# Design review: a nanobody against a Colwelliaceae STAS/SEC14 domain-containing protein

A glutamate on a helix stood out at this site, its carboxylate met by both a tyrosine and an arginine of the starting nanobody. It belonged to the target, a STAS/SEC14 domain-containing protein from Colwelliaceae, whose sequence here may cover just one domain.

Target sequence: METGFIPHGKCTYSVDGNIITINAIGPWNLEFFMQMHLELAEVILSQVDISNFAILLILQGDSLAAQDGLDYHLKLVRAGPTKAIAINSVLSNAPKITQSIFQKTYDQAGLKNNAFDCTQAAKAWLATQLNKEH

Starting nanobody (VHH): QVQLVETGGGLVQPGGSLRLSCTASGFNFDLGVMYWVRQAPGKGLEWLSGIHGVLNLISYARSVKGRFTISRDNAKNTLYLQMNSLQPDDTAVYFCVKTEFSPRGGELPRYWGQGTQVTVSS

Predicted structure:
């Protein structure tokens, strides 16, 4: 593949309280996950409480993720401090397959996870997974 | 005025070494992530390596891991790429890239230098 040298996929980040929303558009290769985890580390450091944050993962587009990329992602997530992750893959080209791939990864990491087809429901569930800070 | 300036490119023989520098001005060097990216003649952009501005978090593309070393000197606002064991297929224009994060979301804005040419040939 002539484009094997560049990150495949795109992602954007937004923050609402201690919930980070990642909107990722596939396909995703190893270099994408490497770049994404560097950028995510910056978001965590500068925008949320590292001891009390959660992630909403919105997965779109072509749902292909390279196996070496998924293995790298698992390694970083397993070692990381994320409280919970919600998955919304409704807009992907293969929603159920995409959901299954990522839930399997997060189950292997021991990361609490759940799947949603509605962003508001996902954020509500994530809020219940965070420590109260009033 | 935001500016990234790469230097240190040139002609080198196969197996040789070069050290690229990227000097940043006009933004807070400690914030965000910096990358090295290259573009060989007639090819697309290739991401090579990234480093977090303050944390010791570094990643390398497989094509350069073990041969290239990214580093930074925040006091000098400078990013480095040490390139060893260079081969002809490392011939490219090398760019430094800096990101910033926006709290409103969207893609991280990325700022690019002008690039520096590296040519590996006998």
């Amino acid at each position: 593949m002539e484009t094997g040298f560049i990150p495949h996929g795109k992602c954007t980040y937004s923050v609402d309280g201690n919930i980070i929303t990642i909107n990722a558009i596939g396909p995703w290769n190893l270099e994408f996950f490497m770049q994404m985890h560097l950028e995510l580390a910056e978001v965590i450091l500068s925008q949320v409480d590292i001891s009390n944050f959660a992630i909403l993962l919105i997965l779109q587009g072509d749902s292909l993720a390279a196996q070496d990329g998924l293995d790298y992602h698992l390694k970083l997530v397993r070692a990381g401090p994320t409280k919970a992750i919600a998955i919304n893959s409704v807009l992907s080209n293969a929603p159920k397959i995409t959901q299954s791939i990522f839930q399997k990864t997060y189950d292997q990491a021991g990361l609490k996870n759940n799947a949603f087809d509605c962003t508001q429901a996902a954020k509500a569930w994530l809020a219940t997974q965070l420590n109260k800070e009033h | 005025q935001v500016q990234l300036v790469e230097t240190g490119g040139g002609l080198v023989q196969p197996g040789g070494s070069l050290r690229l520098s990227c000097t940043a001005s006009g933004f807070n060097f400690d914030l965000g992530v910096m990358y090295w990216v290259r573009q060989a003649p007639g090819k697309g952009l290739e991401w090579l390596s990234g480093i977090h501005g303050v944390l010791n978090l570094i990643s390398y593309a497989r094509s350069v891991k073990g041969r290239f070393t990214i580093s930074r000197d925040n006091a000098k606002n400078t990013l480095y790429l040490q390139m060893n064991s260079l081969q002809p297929d490392d011939t490219a224009v090398y760019f430094c890239v800096k990101t910033e994060f926006s709290p409103r979301g969207g893609e991280l804005p990325r700022y690019w230098g002008q690039g520096t040419q590296v040519t590996v040939s006998s």

Residues are numbered sequentially along each chain, with no antibody scheme. All structures and binding effects below were computed, and none was measured.

The glutamate was target Glu39, which took a hydrogen bond from binder Tyr35 and formed a salt bridge with binder Arg110. Along the same helix, binder Val33 lay against target Leu38, His52 against Ala41 and Glu42, and Phe101 against Val43 and Gln47. Binder Gly106 made a backbone hydrogen bond with Tyr13 on a target strand. From the framework, Trp47 covered target Pro7, Glu31 and Met34, and Arg62 paired with target Asp68.

Each mutant was made from the incumbent, the best design up to that point, and compared with it.

## Where CDR2 and CDR3 met the helix

The edit p.Leu55Tyr was a predicted loss for binding and was set aside. Leu55, in CDR2, had only grazed target Leu45, and with tyrosine there the nanobody could not be placed with confidence. A large ring with a polar tip may have suited this aliphatic spot less well, though so light a contact explained little.

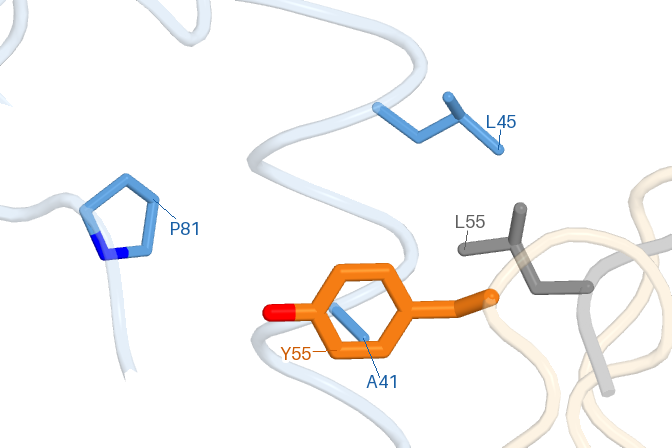
Binder edit p.Leu55Tyr, with the old side chain in gray, the new one in orange, and target Ala41, Leu45 and Pro81 in blue. Here and below, any dashes link polar atoms that lie close in one sampled model; the text counts only contacts that most of the models share.

According to the model, p.Val54Ala + p.Phe101Tyr likely diminished binding, and neither edit was kept. Val54 in CDR2 had brushed target Leu45, while Phe101 in CDR3 had rested on target Val43 and Gln47. The mutant had no dependable structure. Trimming the valine removed nonpolar surface, and the added hydroxyl may have been costly to bury, but the effects could not be separated.

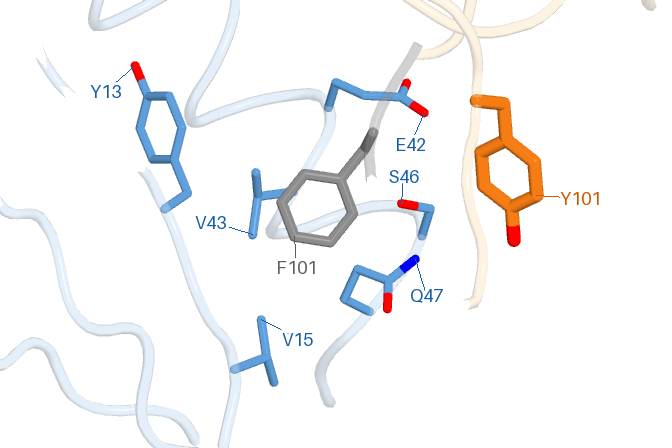
The p.Phe101Tyr edit, laid onto the earlier design's pose, near target Tyr13, Val15, Val43 and Gln47.

Following p.Leu57Ile + p.Phe101Tyr, the modelled complex was less stable than the incumbent's. Leu57 in CDR2 had made glancing contact with target Leu38 and Ala41, and neither new side chain could be located reliably. Tyrosine at 101 had now appeared in two weaker mutants, hinting that the patch around target Val43 preferred a plain phenyl ring. It was never tested alone, however, and isoleucine's branching close to the backbone could also have contributed.

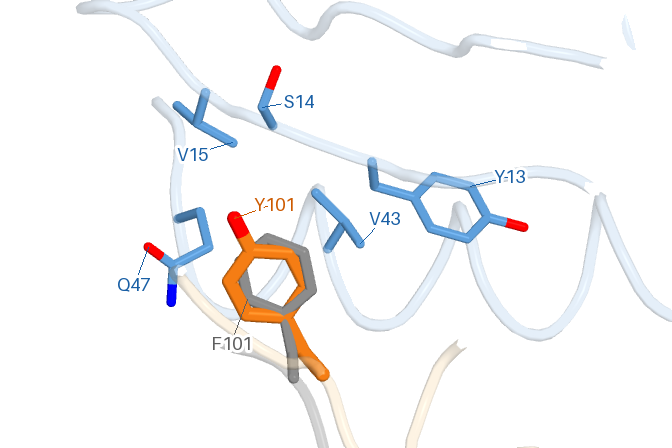
The p.Phe101Tyr edit beside target Tyr13, Ser14, Val15, Val43 and Gln47.

Incorporating p.His52Phe + p.Phe101Arg was expected to reduce affinity, so the incumbent stayed. His52 in CDR2 had leaned on target Ala41 and Glu42 and hydrogen-bonded to the latter. Phenylalanine kept a ring but could not make that bond, while arginine brought a charge to where Phe101 had covered target Val43. With the mutant's binding mode unresolved, either edit could have been responsible.

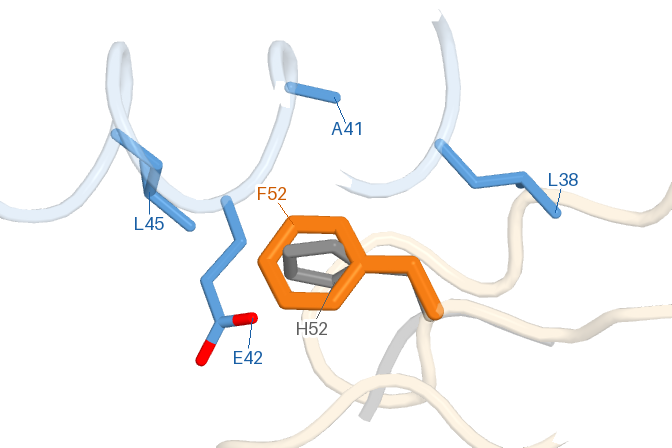
The p.His52Phe edit facing target Leu38, Ala41, Glu42 and Leu45.

## The target helix from Leu38 to Leu45

The edit p.Val33Thr was a computed loss for binding and was dropped. Val33 in CDR1 had sat against target Leu38, and no trustworthy arrangement emerged for the mutant. Threonine has nearly the shape of valine, with a hydroxyl in place of a methyl, so the result suggested that polarity was unwelcome against this leucine.

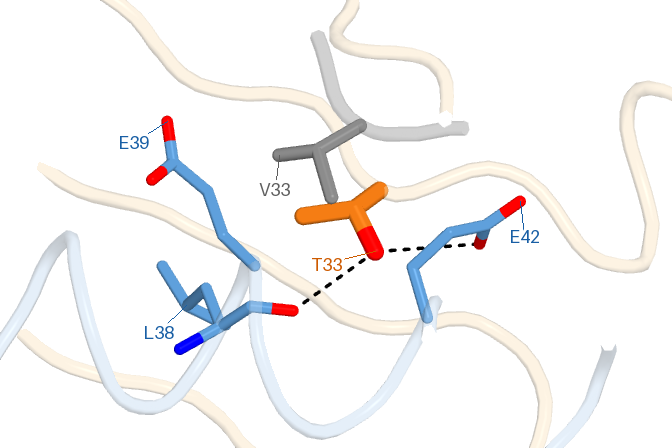
The p.Val33Thr edit with target Leu38, Glu39 and Glu42.

The model indicated that p.Arg110Thr likely weakened binding relative to the incumbent. Arg110 in CDR3 had supplied the salt bridge to target Glu39. The mutant's contacts were uncertain, but a short, neutral threonine could offer neither the reach nor the charge of arginine, which plausibly accounted for the loss.

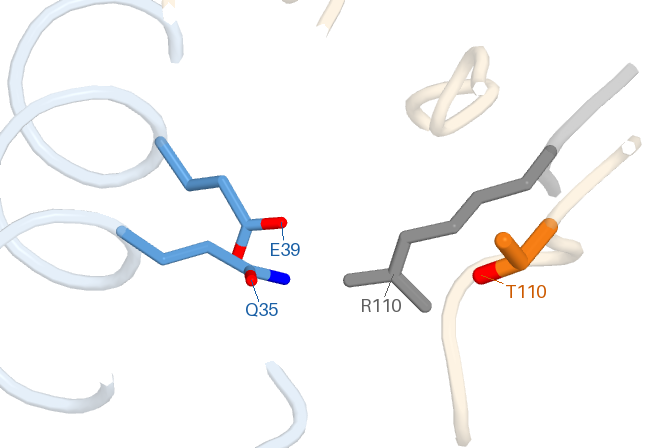
The p.Arg110Thr edit near target Gln35 and Glu39.

After p.His52Arg, the complex was predicted to be less stable, and the edit was not kept. An arginine next to target Glu42 could in principle have turned the histidine's hydrogen bond into a salt bridge, yet the nanobody found no settled position. The long, charged side chain may have fitted poorly where histidine had lain close against target Ala41.

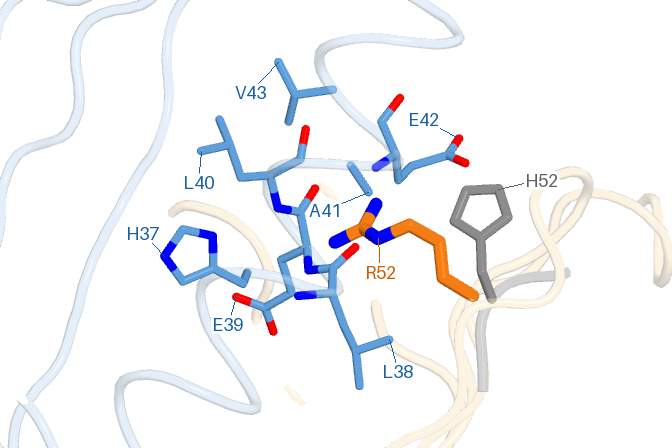
The p.His52Arg edit, superposed on the earlier design's pose, with the target stretch from His37 to Val43.

Introducing p.Arg110Phe lowered the predicted affinity, leaving the incumbent in place. Phenylalanine had more bulk than threonine but was equally unable to pair with target Glu39, and this mutant also lacked a credible bound structure. Losses with both a small polar residue and a large nonpolar one pointed to charge as the likely requirement at binder position 110.

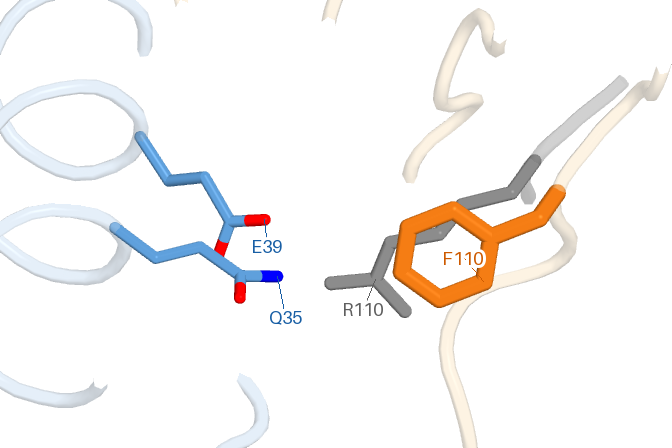
The p.Arg110Phe edit, laid onto the earlier design's pose, beside target Gln35 and Glu39.

On its own, p.His52Leu was a modelled loss for binding, so histidine stayed. Leucine could offer nonpolar surface to target Ala41 but no hydrogen bond to Glu42. This incumbent may have relied on that bond, although the mutant was placed too uncertainly to show it.

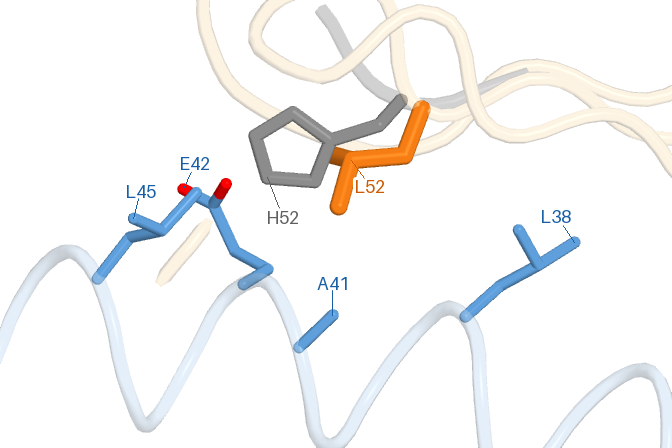
The p.His52Leu edit among target Leu38, Ala41, Glu42 and Leu45.

By the model's account, p.His52Lys + p.Phe101Glu likely diminished binding, and both edits were discarded. Lysine put a flexible cation where histidine had met target Ala41 and Glu42. Glutamate replaced the ring on target Val43 and Gln47 with a negative charge, close to an already acidic helix. Lost packing and repulsion were both plausible, but there was no firm structure, and neither edit was isolated.

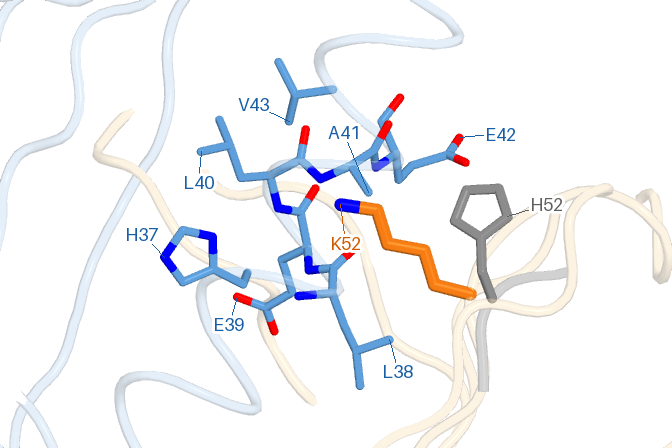
The p.His52Lys edit, set onto the earlier design's pose, with target residues including Leu38, Ala41 and Glu42.

With p.Leu55Lys, the computed complex was less stable than the incumbent's. The faint contact of binder Leu55 with target Leu45 gave way to an ill-defined interface. Lysine and tyrosine are both longer and more polar than leucine, so a compact hydrophobic side chain seemed the better match here.

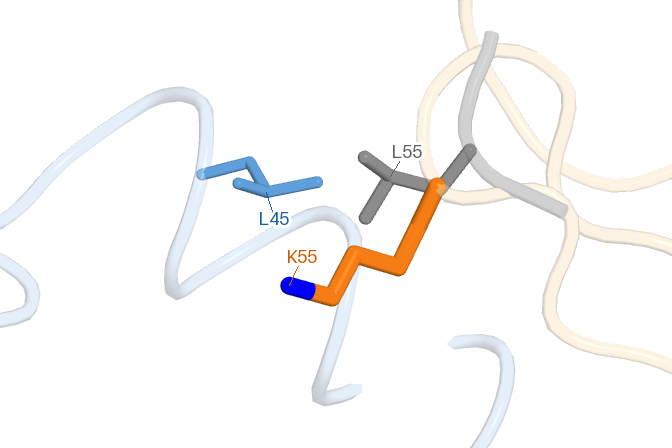
The p.Leu55Lys edit next to target Leu45.

Incorporating p.Val33Trp was predicted to reduce affinity, and the starting design remained the incumbent. Valine had fitted against target Leu38, whereas the tryptophan mutant could not be positioned convincingly. The indole was probably too large for the space. Taken with the threonine result, this suggested that binder position 33 needed to be both small and nonpolar.

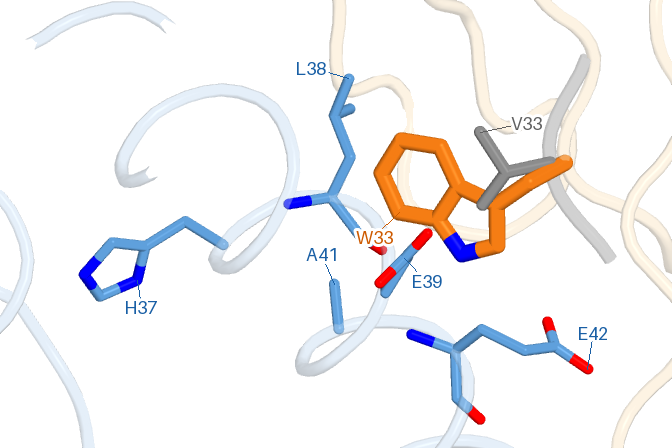
The p.Val33Trp edit, overlaid on the earlier design's pose, with target His37, Leu38, Glu39, Ala41 and Glu42.

## The CDR3 loop

The edit p.Pro109Leu was a large predicted gain for binding, and this mutant became the incumbent. Neither proline nor leucine at this CDR3 position touched the target consistently. The new contacts arose elsewhere: binder Tyr35 added a hydrogen bond to target Gln35, binder Trp47 settled against that same glutamine, and binder Val54 closed onto target Leu45.

Proline restricts the backbone and lacks an amide hydrogen. Replacing it between binder Leu108 and Arg110, both of which touched target Glu39, may have let the loop relax and the whole nanobody seat better.

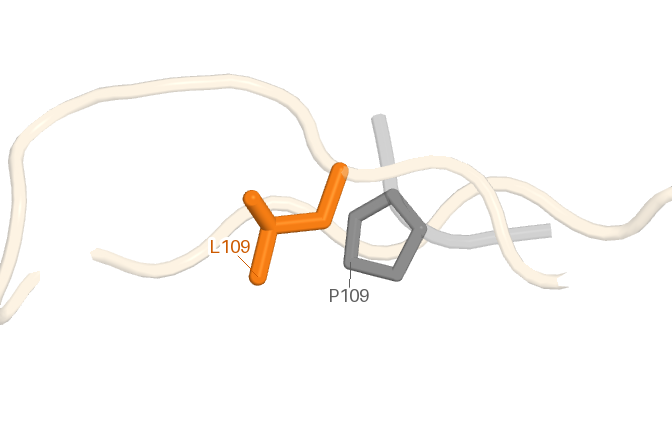
The p.Pro109Leu edit, with no target residue close enough to be drawn.

From what the model showed, p.Gly105Leu likely enhanced binding, and it joined p.Pro109Leu in the incumbent. This CDR3 position had no lasting contact with the target before or after, but binder Leu108 gained packing against target Val43. Leucine allows fewer backbone conformations than glycine, so the benefit may have come from steadying the loop in a useful shape.

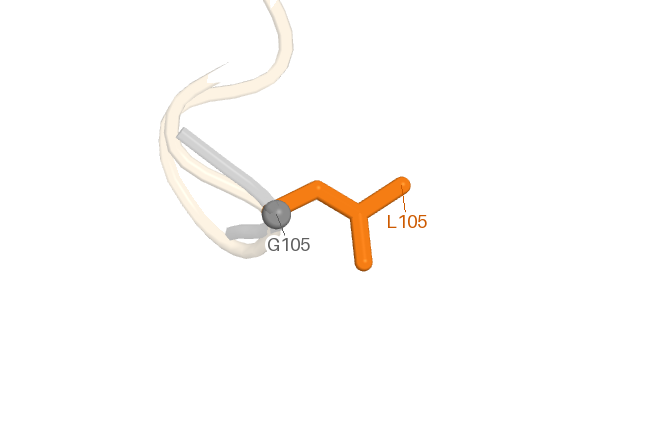
The p.Gly105Leu edit, with no target residue near enough to appear.

## CDR1, CDR2 and the target strand

Following p.Tyr35Ile, the modelled complex was far less stable, and tyrosine was retained. In the incumbent, binder Tyr35 in CDR1 had hydrogen-bonded to target Gln35 and Glu39 while its ring lay against the glutamine. The isoleucine mutant yielded no reliable geometry. Shorter and without a hydroxyl, isoleucine presumably left those polar target side chains without their partner in the middle of the interface.

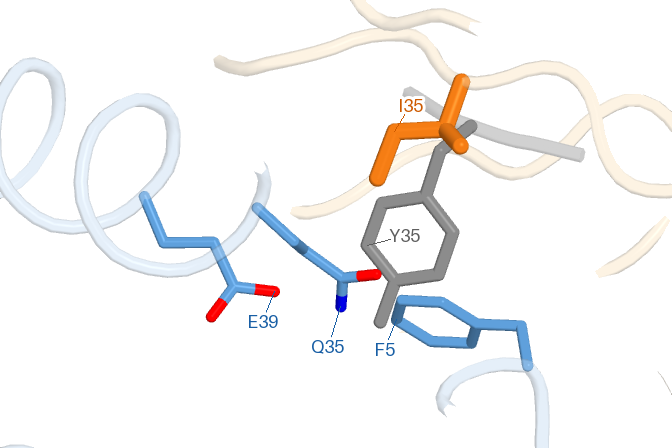
Binder edit p.Tyr35Ile with target Phe5, Gln35 and Glu39.

Incorporating p.Leu31Thr + p.His52Leu was expected to boost affinity, and both edits passed into the incumbent. Leu31 in CDR1 had skimmed target Glu42, whereas Thr31 made no persistent contact. Leu52 kept the packing against target Ala41 and Glu42 and gave up the hydrogen bond, which was evidently dispensable in this design.

The same p.His52Leu edit had been a predicted loss in the starting design. The CDR3 edits may have made leucine acceptable, or Thr31 may have supplied the gain by replacing a little-used hydrophobic side chain. No mutant distinguished these readings.

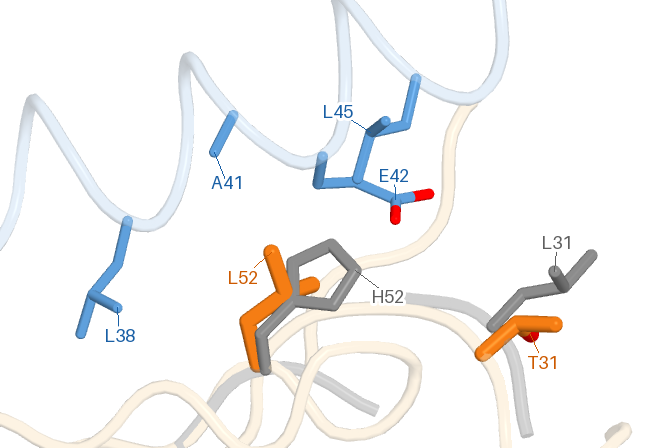
The p.Leu31Thr + p.His52Leu edits with target Leu38, Ala41, Glu42 and Leu45.

The pair p.Leu52Arg + p.Gly106Thr was a large computed loss for binding, and the incumbent stood. Binder Leu52 had rested on target Ala41 and Glu42. Gly106 in CDR3 had by then exchanged its original backbone partner, target Tyr13, for Val15 on the same strand. No clear binding mode emerged for the mutant. Arginine at 52 had already fared poorly alone, and a branched threonine may have strained a backbone geometry open to glycine, but the share due to each was unknown.

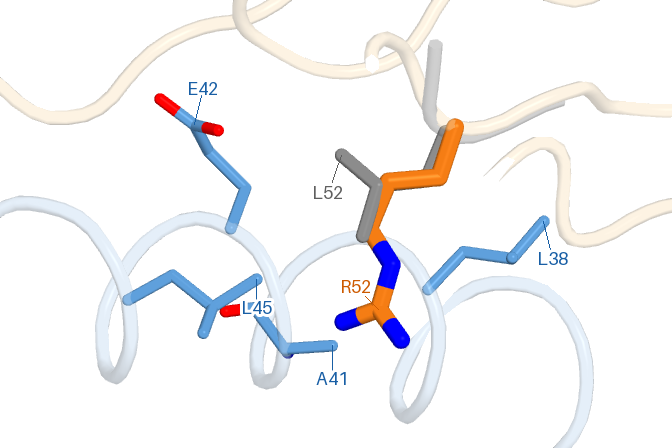
The p.Leu52Arg edit, laid onto the earlier design's pose, facing target Leu38, Ala41, Glu42 and Leu45.

## The interface as a whole

The best design overall carried p.Leu31Thr + p.His52Leu + p.Gly105Leu + p.Pro109Leu. Its predicted binding was far better than that of the start, and its interface was modelled with confidence.

Final nanobody: QVQLVETGGGLVQPGGSLRLSCTASGFNFDTGVMYWVRQAPGKGLEWLSGILGVLNLISYARSVKGRFTISRDNAKNTLYLQMNSLQPDDTAVYFCVKTEFSPRLGELLRYWGQGTQVTVSS

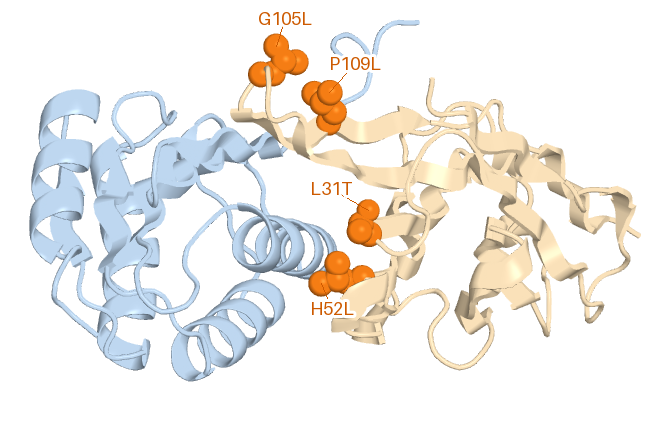
The whole final complex, with the target in pale blue, the binder in pale orange, and the side chains that differ from the start as orange spheres.

The predictions favored a binder that gave target Glu39 specific polar partners: a tyrosine at position 35, also bonded to target Gln35, and an arginine at 110, which in the final design also reached the backbone of target Cys11. Around these they favored nonpolar side chains, with a small valine at 33 against target Leu38 and a leucine at 55 against target Leu45. Phenylalanine at 101 covered target Val15, Val43 and Gln47, though its alternatives were tested only in paired edits. Position 52 depended on its background, with histidine preferred at the start and leucine accepted alongside Thr31 and the edited CDR3.

In CDR3 the predictions favored leucine over proline at 109 and over glycine at 105, probably for the shape of the loop. That loop ended with binder Gly106 and Leu108 bonded backbone to backbone with target Val15 and Tyr13, respectively. The framework also carried part of the interface, untested by any edit: Trp47 lay on target Glu31, Met34, Gln35 and Leu38, Arg62 paired with target Asp68, and Trp112 met target Ile6.

On this computed evidence, the changes to avoid in the binder were removing the tyrosine at 35 or the charge at 110, adding bulk or polarity at 33 or 55, and, less certainly, replacing Phe101 or Gly106. Acidic as the target helix was, no mutant that added a lysine or arginine at 52, 55 or 101 improved predicted binding.